# A nanobody against a Caballeronia host-attachment protein

The starting design was a 124-residue nanobody modelled against a Caballeronia protein annotated as required for attachment to host cells. Nothing was measured: every structure and outcome here came from prediction.

Target sequence, possibly a single domain: MTAITWVLAADSSRARIFETRGLTLDLQQVEDIRNPAVRAADSTDKDRESFARSVAAFLEESRLRHRFDRLRLAVESSFLDVLDEHLSSETRKLVYEKRSNDASSIDTQDARHARR

Starting nanobody: DVQLVESGGGLVQPGGSLRLSCAYSGSINSNIPVDWYRQAPGKERELVAGIGGRDDGYADSTNYADSVKGRFTISRDSAKNTVYLQMNSLKPEDTAVYYCNALNVGVYYVNNYWGQGTQVTVSS

Predicted structure:
């Protein structure tokens, strides 16, 4: 059985989780969490921290249920700092790649028009 | 556009070694995360090894399937935009087509790139 990879793609308004096991060539979106307190461009620090806590809680619950074996964080840089403060130490151990403020390594500046 | 090209596959005896290369090009950051997968006939494609991006490129950014730990080593030459899979102590069970994969996912985009594959055959 191949390792289950989760990719968290997130900013302060939305967190999407994708799964791959290599069984197909496509990713499967397994979760889409939206920050209920904010429009896409207009969140407060309190709303951002509350959302980060929710995302971290979902990841911890999923880790405890053995839903993934390794985790990649593709998180917008300002939200990454807040999220990282709320990740459990055990969830952090499964992170094998973190995104820099130059978001994922390819096409991030142009990818807003791309659709899966 | 992103292109991935694997090379280095071939026929080798058990106990032998091969080094696979994944050259990536196009509109691509030299720090792209790259995974190696393999697929044996009649089996599911499985993760073999992964290497994280340059920004997270210290020692604990690599990972391996249990079946290859201690025998395979993934590495990157960022100047050449190439990821390597050094495969030592090869076994018949390592026979497969090996694929490299570059996965770039964000809130607003999903880009999943695969190479064409390179055949590795380990036979006695």

Numbering runs sequentially along each chain rather than by an antibody scheme, and residues are the nanobody's unless assigned to the target.

CDR3 lay across the target's strands, with Val105 against target Val7 and Phe18, and Val107 near target Ala9 to Arg16. In CDR1, Asp35 formed salt bridges with target Arg70 and Arg72. CDR2 reached target Ser100, while framework residues leaned on the target's loop from Gly22 to Leu25.

## 1. P33Y/G50S

Pro33 in CDR1 rested on target Arg72, and Gly50 in CDR2 grazed target Arg70. Predicted affinity was far lower for this mutant. No reliable pose emerged; both replacements added bulk, so crowding was plausible but unproven.

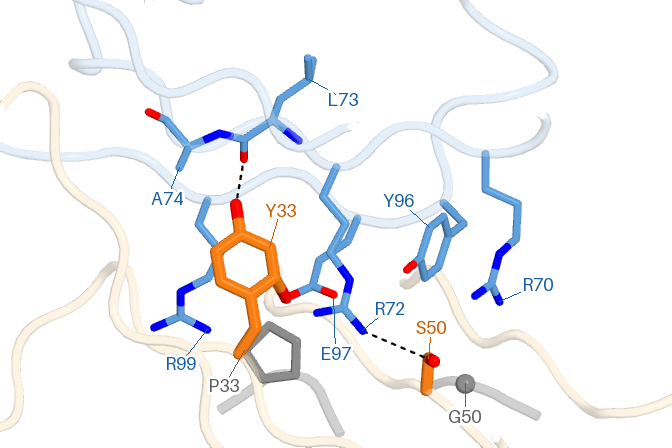
P33Y/G50S near target Arg70, Arg72 and Glu97, with old side chains in gray, new ones in orange and target residues in blue. The close-ups each come from a single predicted structure, whose polar contacts are dashed; a bond that most other predictions lack is treated as absent in the text.

## 2. L103N

Leu103 in CDR3 touched target Leu27 and Arg72, with a backbone hydrogen bond to the latter. The replacement was predicted to be helpful, and the mutant became the parent sequence. Asn103 kept only the contact with target Leu27, so contacts did not explain the gain. A small polar amide may suit the neighbouring arginine better than leucine does.

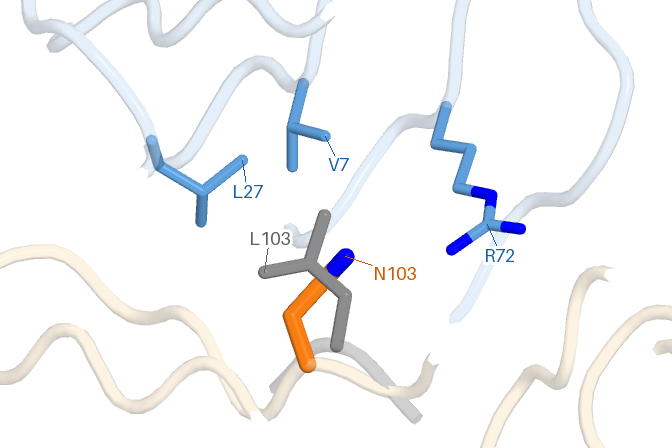
L103N with target Val7, Leu27 and Arg72.

## 3. G53R/R54P

In CDR2, Gly53 brushed target Glu97 and Arg54 had no lasting contact. The modelled interaction got stronger, and both replacements were carried forward. Arg53 made a backbone-to-backbone hydrogen bond with target Lys98, Pro54 lay lightly along target Tyr96 to Lys98, and Trp114 gained contact with target Gly22. A stiffer loop may have favored pairing with the target strand, though neither replacement was tested alone.

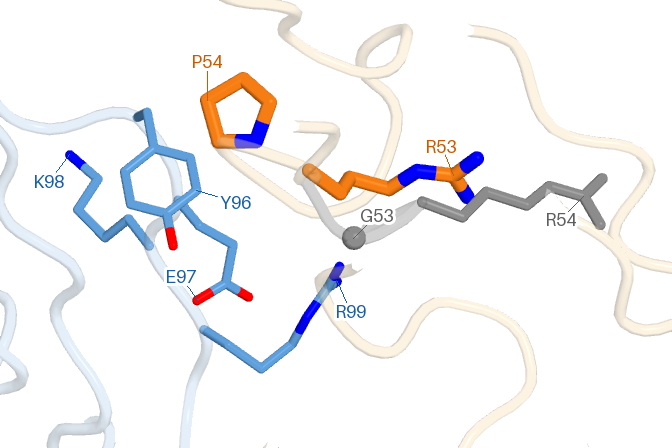
G53R/R54P beside target Tyr96 to Arg99.

## 4. P33S/Y109F

Pro33 lay against target Arg72 and Glu97; Tyr109 in CDR3 hydrogen-bonded to target Asn101 and touched target Ala114. This mutant was a poorer predicted binder. Ser33 hydrogen-bonded to target Glu97, but Phe109, lacking the hydroxyl, lost its bond and settled against target Asp107. Tyr37 and Trp114 both left target Gly22. Either replacement could have been responsible.

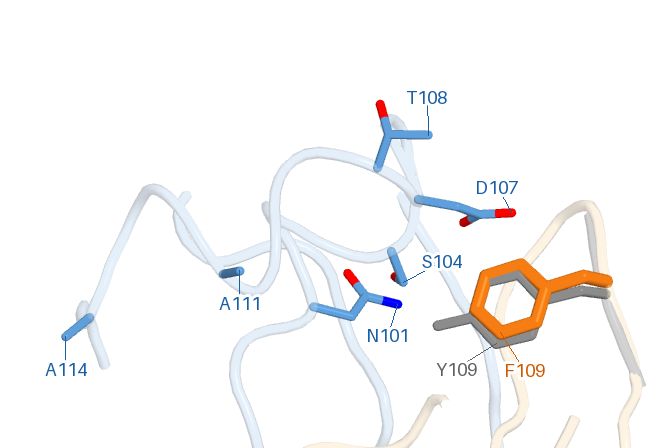
Y109F with target Asn101, Asp107 and Ala114.

## 5. I32R/V107S/N111S

Ile32 in CDR1 and Asn111 in CDR3 had no stable contacts. Val107 sat against target Ala10, Asp11 and Arg14, with a backbone hydrogen bond to target Arg16. Predicted affinity fell sharply. Yet polar contacts multiplied: Arg32 formed salt bridges with target Asp107 and Asp110, Ser111 bonded to target Asp110, and Ser107 to target Asp11 and Asn101. These may not have repaid the loss of valine's nonpolar packing.

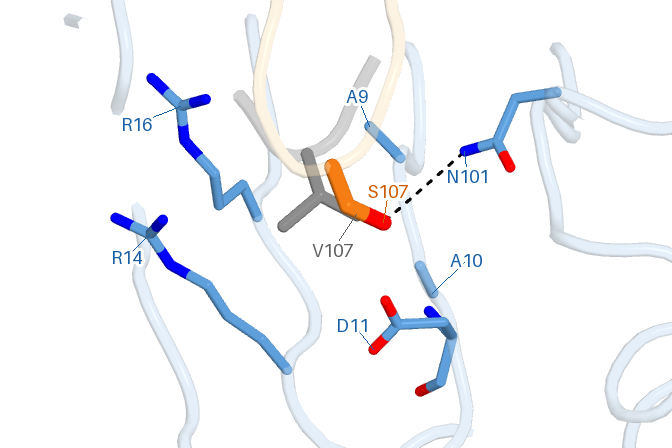
V107S among target Ala10, Asp11, Arg14, Arg16 and Asn101.

## 6. D55E/V105L

Asp55 in CDR2 formed a salt bridge with target Lys98, and Val105 nestled against target Val7 and Phe18. Together, the replacements were predicted to be very harmful. The mutant had no dependable pose to inspect. Each lengthened a side chain by one carbon, suggesting that at least one site had little room to spare.

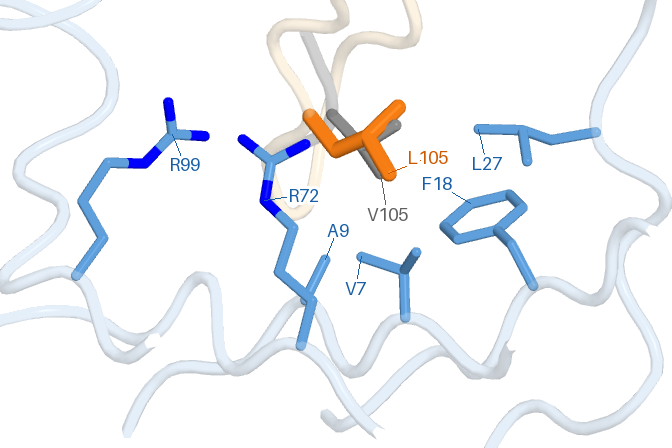
V105L with target Val7, Ala9 and Phe18.

## 7. N104Y

Asn104 in CDR3 only skimmed target Gln109. With tyrosine there, the modelled interaction got weaker. The ring lay on target Asp110 and Tyr58 reached target Lys98, while Trp114 lost target Gly22. An aromatic ring may have been a poor match for this acidic patch.

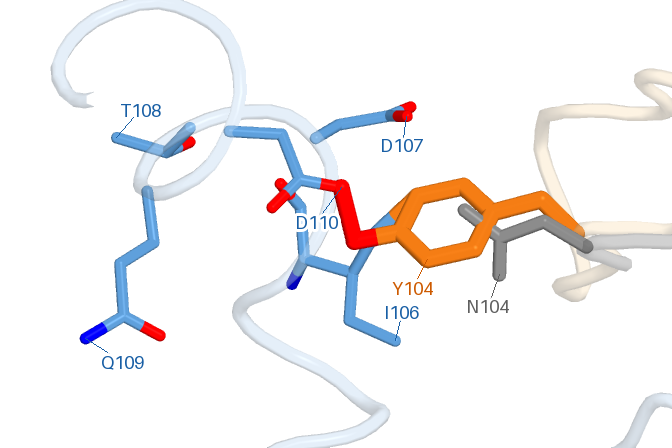
N104Y near target Asp107, Gln109 and Asp110.

## 8. I32R/Y58T/N111S

None of Ile32, Tyr58 in CDR2 or Asn111 held a persistent contact. Predicted affinity was higher, and this mutant became the parent sequence. Arg32 sat near the like-charged target Arg99, Thr58 remained free, and Ser111 grazed target Asp110. The gain may have been indirect, since Arg53 added backbone hydrogen bonds to target Tyr96 and Glu97. Mutant 5 shared two of these replacements, making V107S the likelier cause of its decline, although Y58T also differed.

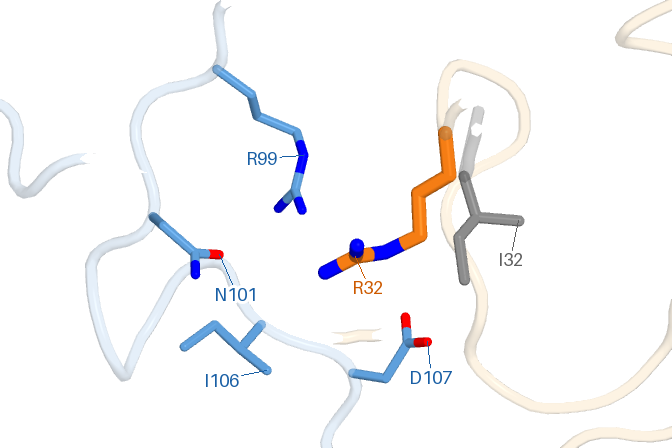
I32R with target Arg99, Asn101 and Asp107.

## 9. P54G

Pro54 now rested on target Tyr96. Glycine in its place gave a poorer predicted binder. That contact disappeared, along with Arg53's backbone pairing to target Tyr96 and Lys98 and a hydrogen bond from Asp35 to target Tyr96. Proline's rigid ring had probably held CDR2 in register with the strand.

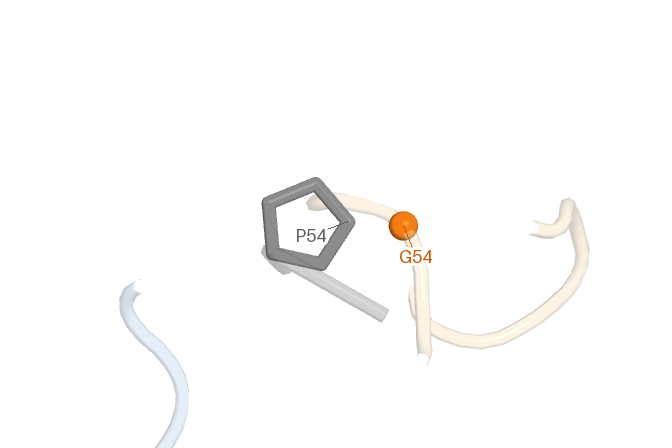
P54G, with the old binder laid onto the new pose and no target residue close enough to be drawn.

## 10. P33G/V107I

Pro33 touched target Arg72 and Glu97, while Val107 still sat on target Ala10, Asp11 and Arg14. The pair was predicted to be helpful and was carried forward. Gly33 made a backbone hydrogen bond to target Glu97 as Arg53 lost its own. Ile107 reached target Ala9 instead of Asp11 and kept the backbone bond to target Arg16. Either a freer backbone or fuller nonpolar packing could have accounted for the gain.

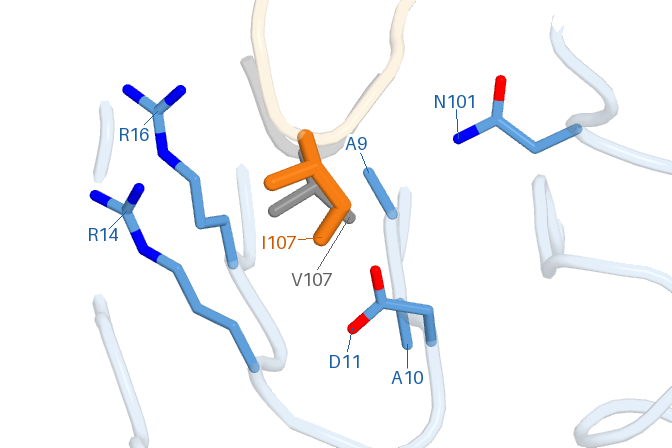
V107I with target Ala9, Ala10, Arg14 and Arg16.

## 11. R53Y

Arg53 paired through its backbone with target Tyr96 and Lys98. The modelled interaction became much weaker with tyrosine. The pose shifted, leaving Tyr53 in slight contact with target Lys98 and Arg99; Asp55 lost its salt bridge and Asp35 its bond to target Tyr96. Although the pairing used backbone atoms, it apparently depended on the side chain too.

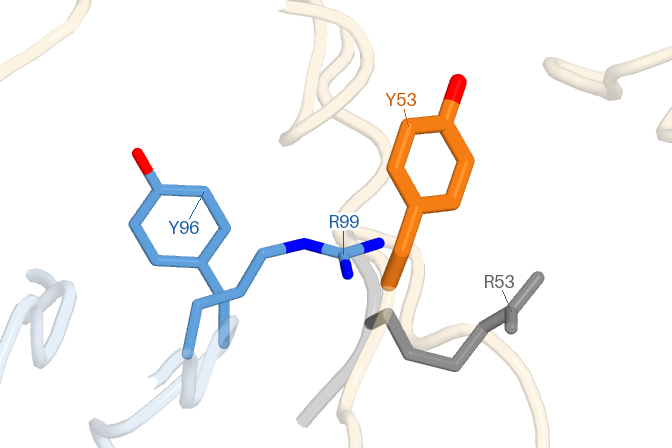
R53Y near target Tyr96 and Arg99.

## 12. N104Q/V110F

Asn104 brushed target Arg99, Asp107 and Asp110, and Val110 in CDR3 packed against target Phe18 and Leu27. This mutant was a far poorer predicted binder. Gln104 lay on target Asp110, while Phe110 kept target Leu27 but lost target Phe18. The ring may have been too large for that hydrophobic patch, though the replacements were not separated.

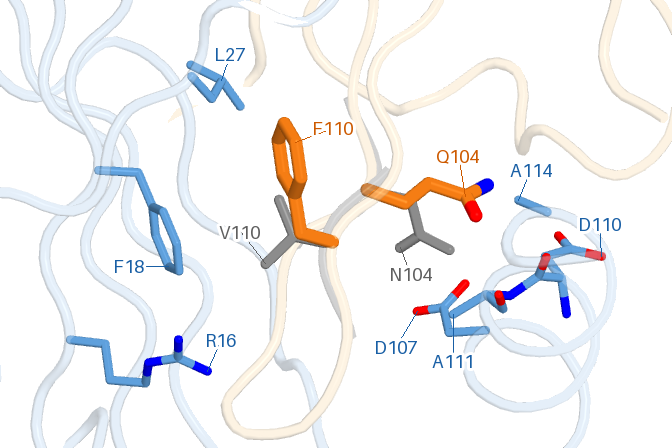
N104Q/V110F with target Phe18, Leu27 and Asp110.

## 13. N104K

Asn104 again began with only glancing contacts to target Arg99, Asp107 and Asp110. Lysine was predicted to be harmless but no help, and the parent sequence stayed. Lys104 merely skimmed target Asp102, forming no salt bridge. Its flexible chain perhaps avoided the surface more easily than tyrosine had.

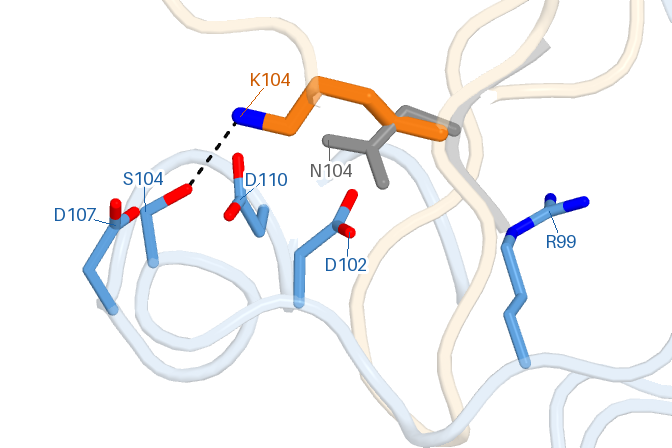
N104K near target Asp102, Asp107 and Asp110.

## 14. R32I/P54G

Arg32 lay against target Arg99 despite their shared charge, and Pro54 ran lightly along target Val95 to Lys98. Predicted affinity was lower. Ile32 and Gly54 made only faint contacts with that stretch, although Asp55 gained a backbone bond to target Lys98. P54G alone had already been unfavorable, so the effect of R32I remained unclear.

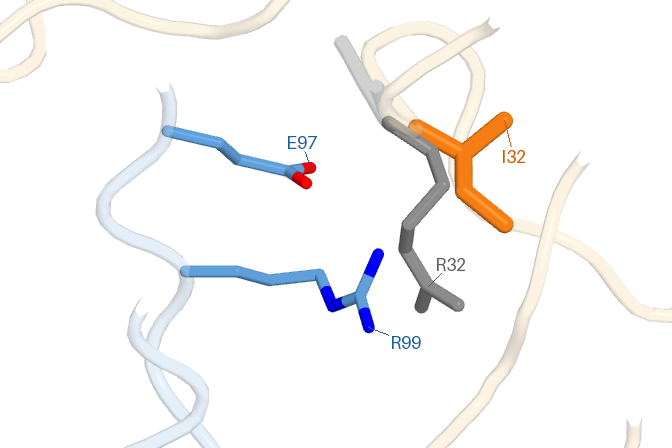
R32I with target Glu97 and Arg99.

## 15. D55N/N103K

Asp55 held its salt bridge with target Lys98; Asn103 touched target Leu27 and by now hydrogen-bonded to target Arg72. The replacements were predicted to be harmful. Asn55 traded the salt bridge for hydrogen bonds to the backbone of target Lys98 and Ser100, while Lys103 lost its bond and approached target Arg70. Both made the nanobody more positive beside basic residues, a plausible cause.

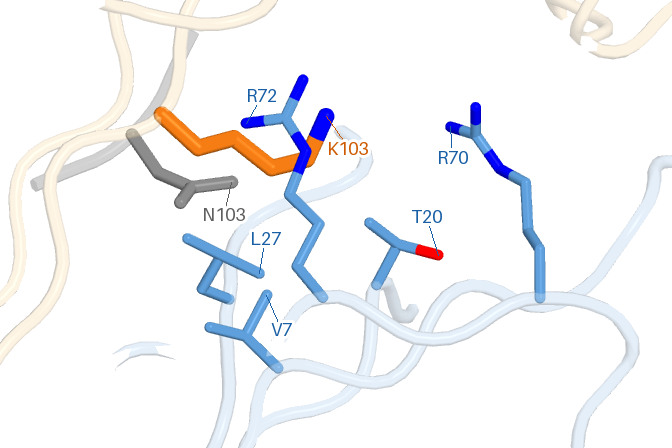
N103K with target Leu27, Arg70 and Arg72.

## 16. Y108S/Y113W

In CDR3, Tyr108 grazed target Arg14, Arg16, Ala114 and Arg116, and Tyr113 grazed target Asp110. The modelled interaction was essentially unchanged, and neither replacement was kept. Ser108 stayed peripheral and Trp113 rested on target Asp110, while Tyr37 and Trp114 left target Gly22. Both positions seemed tolerant, unless opposing effects cancelled.

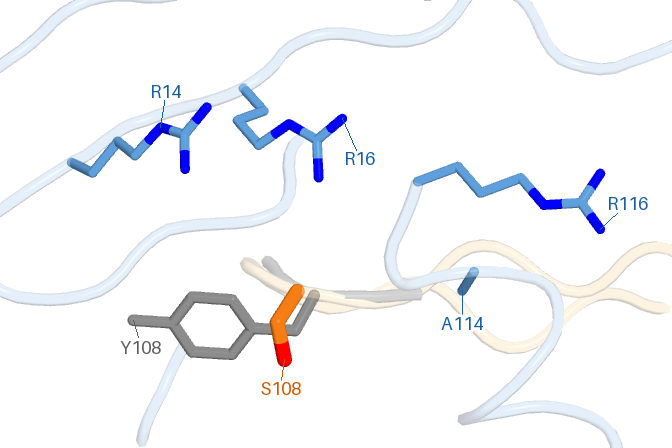
Y108S near target Arg14, Arg16, Ala114 and Arg116.

## 17. R32I/R53I

Arg32 contacted target Arg99, and Arg53 paired with the backbone of target Tyr96 and Lys98. Predicted affinity dropped steeply. Ile32 held no contact and Ile53 lost the pairing; Gly33's bond to target Glu97 and Asp55's salt bridge also vanished. The resemblance to R53Y pointed toward position 53, without clearing R32I.

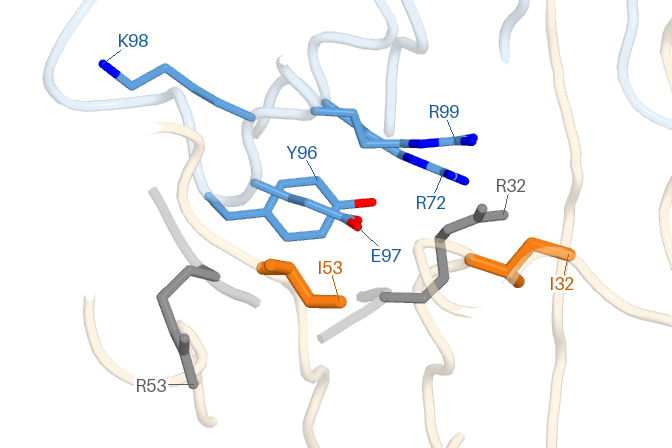
R32I/R53I beside target Tyr96 to Arg99.

## 18. G106D/Y109F

Gly106 in CDR3 lay loosely by target Ala9, Arg16, Phe18 and Asn101. Tyr109 hydrogen-bonded to target Asn101 and touched target Ile106. The mutant was about as good a predicted binder as the parent sequence, which was retained. Asp106 made only light contacts, and Phe109 moved onto target Asp110. The tyrosine's hydrogen bond thus looked dispensable, unless Asp106 compensated.

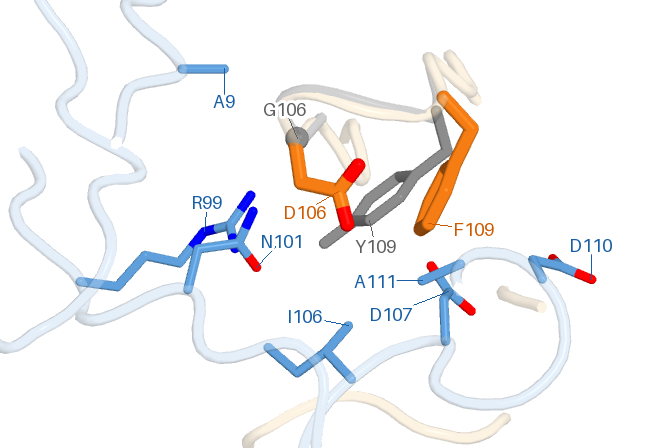
G106D/Y109F with target Ala9, Asn101, Ile106 and Asp110.

## The final design and what the target favors

Mutant 10 was the best overall, carrying I32R/P33G/G53R/R54P/Y58T/L103N/V107I/N111S. Its interface was confidently modelled, and its predicted affinity was far higher than that of the starting design.

Final nanobody: DVQLVESGGGLVQPGGSLRLSCAYSGSINSNRGVDWYRQAPGKERELVAGIGRPDDGTADSTNYADSVKGRFTISRDSAKNTVYLQMNSLKPEDTAVYYCNANNVGIYYVSNYWGQGTQVTVSS

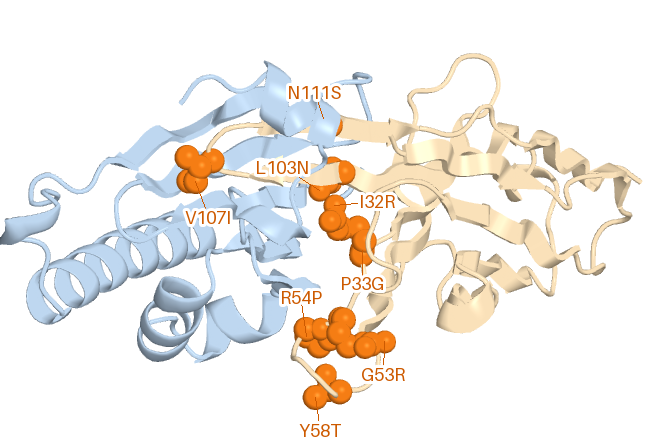
The final complex, with the target in pale blue, the nanobody in pale orange and side chains that differ from the start as orange spheres.

The predictions favored compact hydrophobic side chains in CDR3: Val105 and Val110 on the patch formed by target Val7, Phe18 and Leu27, and Ile107 by target Ala9 and Ala10. Enlarging 105 or 110, or making 107 polar, accompanied large predicted losses, always alongside other replacements.

Along target Tyr96 to Lys98, they favored backbone pairing supported by Arg53 and Pro54, with Gly33 bonding nearby. Basic target residues were met by acidic or neutral polar partners: Asp35 for target Arg70 and Arg72, Asn103 for target Arg72, and Asp55 for target Lys98. Asp35 and the framework contacts around target Gly22 to Leu25 were never varied directly.

The choices to avoid, on these predictions, were tyrosine or isoleucine at 53, glycine at 54, tyrosine at 104, and probably positive charge at 103. Extra hydrogen bonds and salt bridges were a poor guide when they came at the expense of nonpolar packing.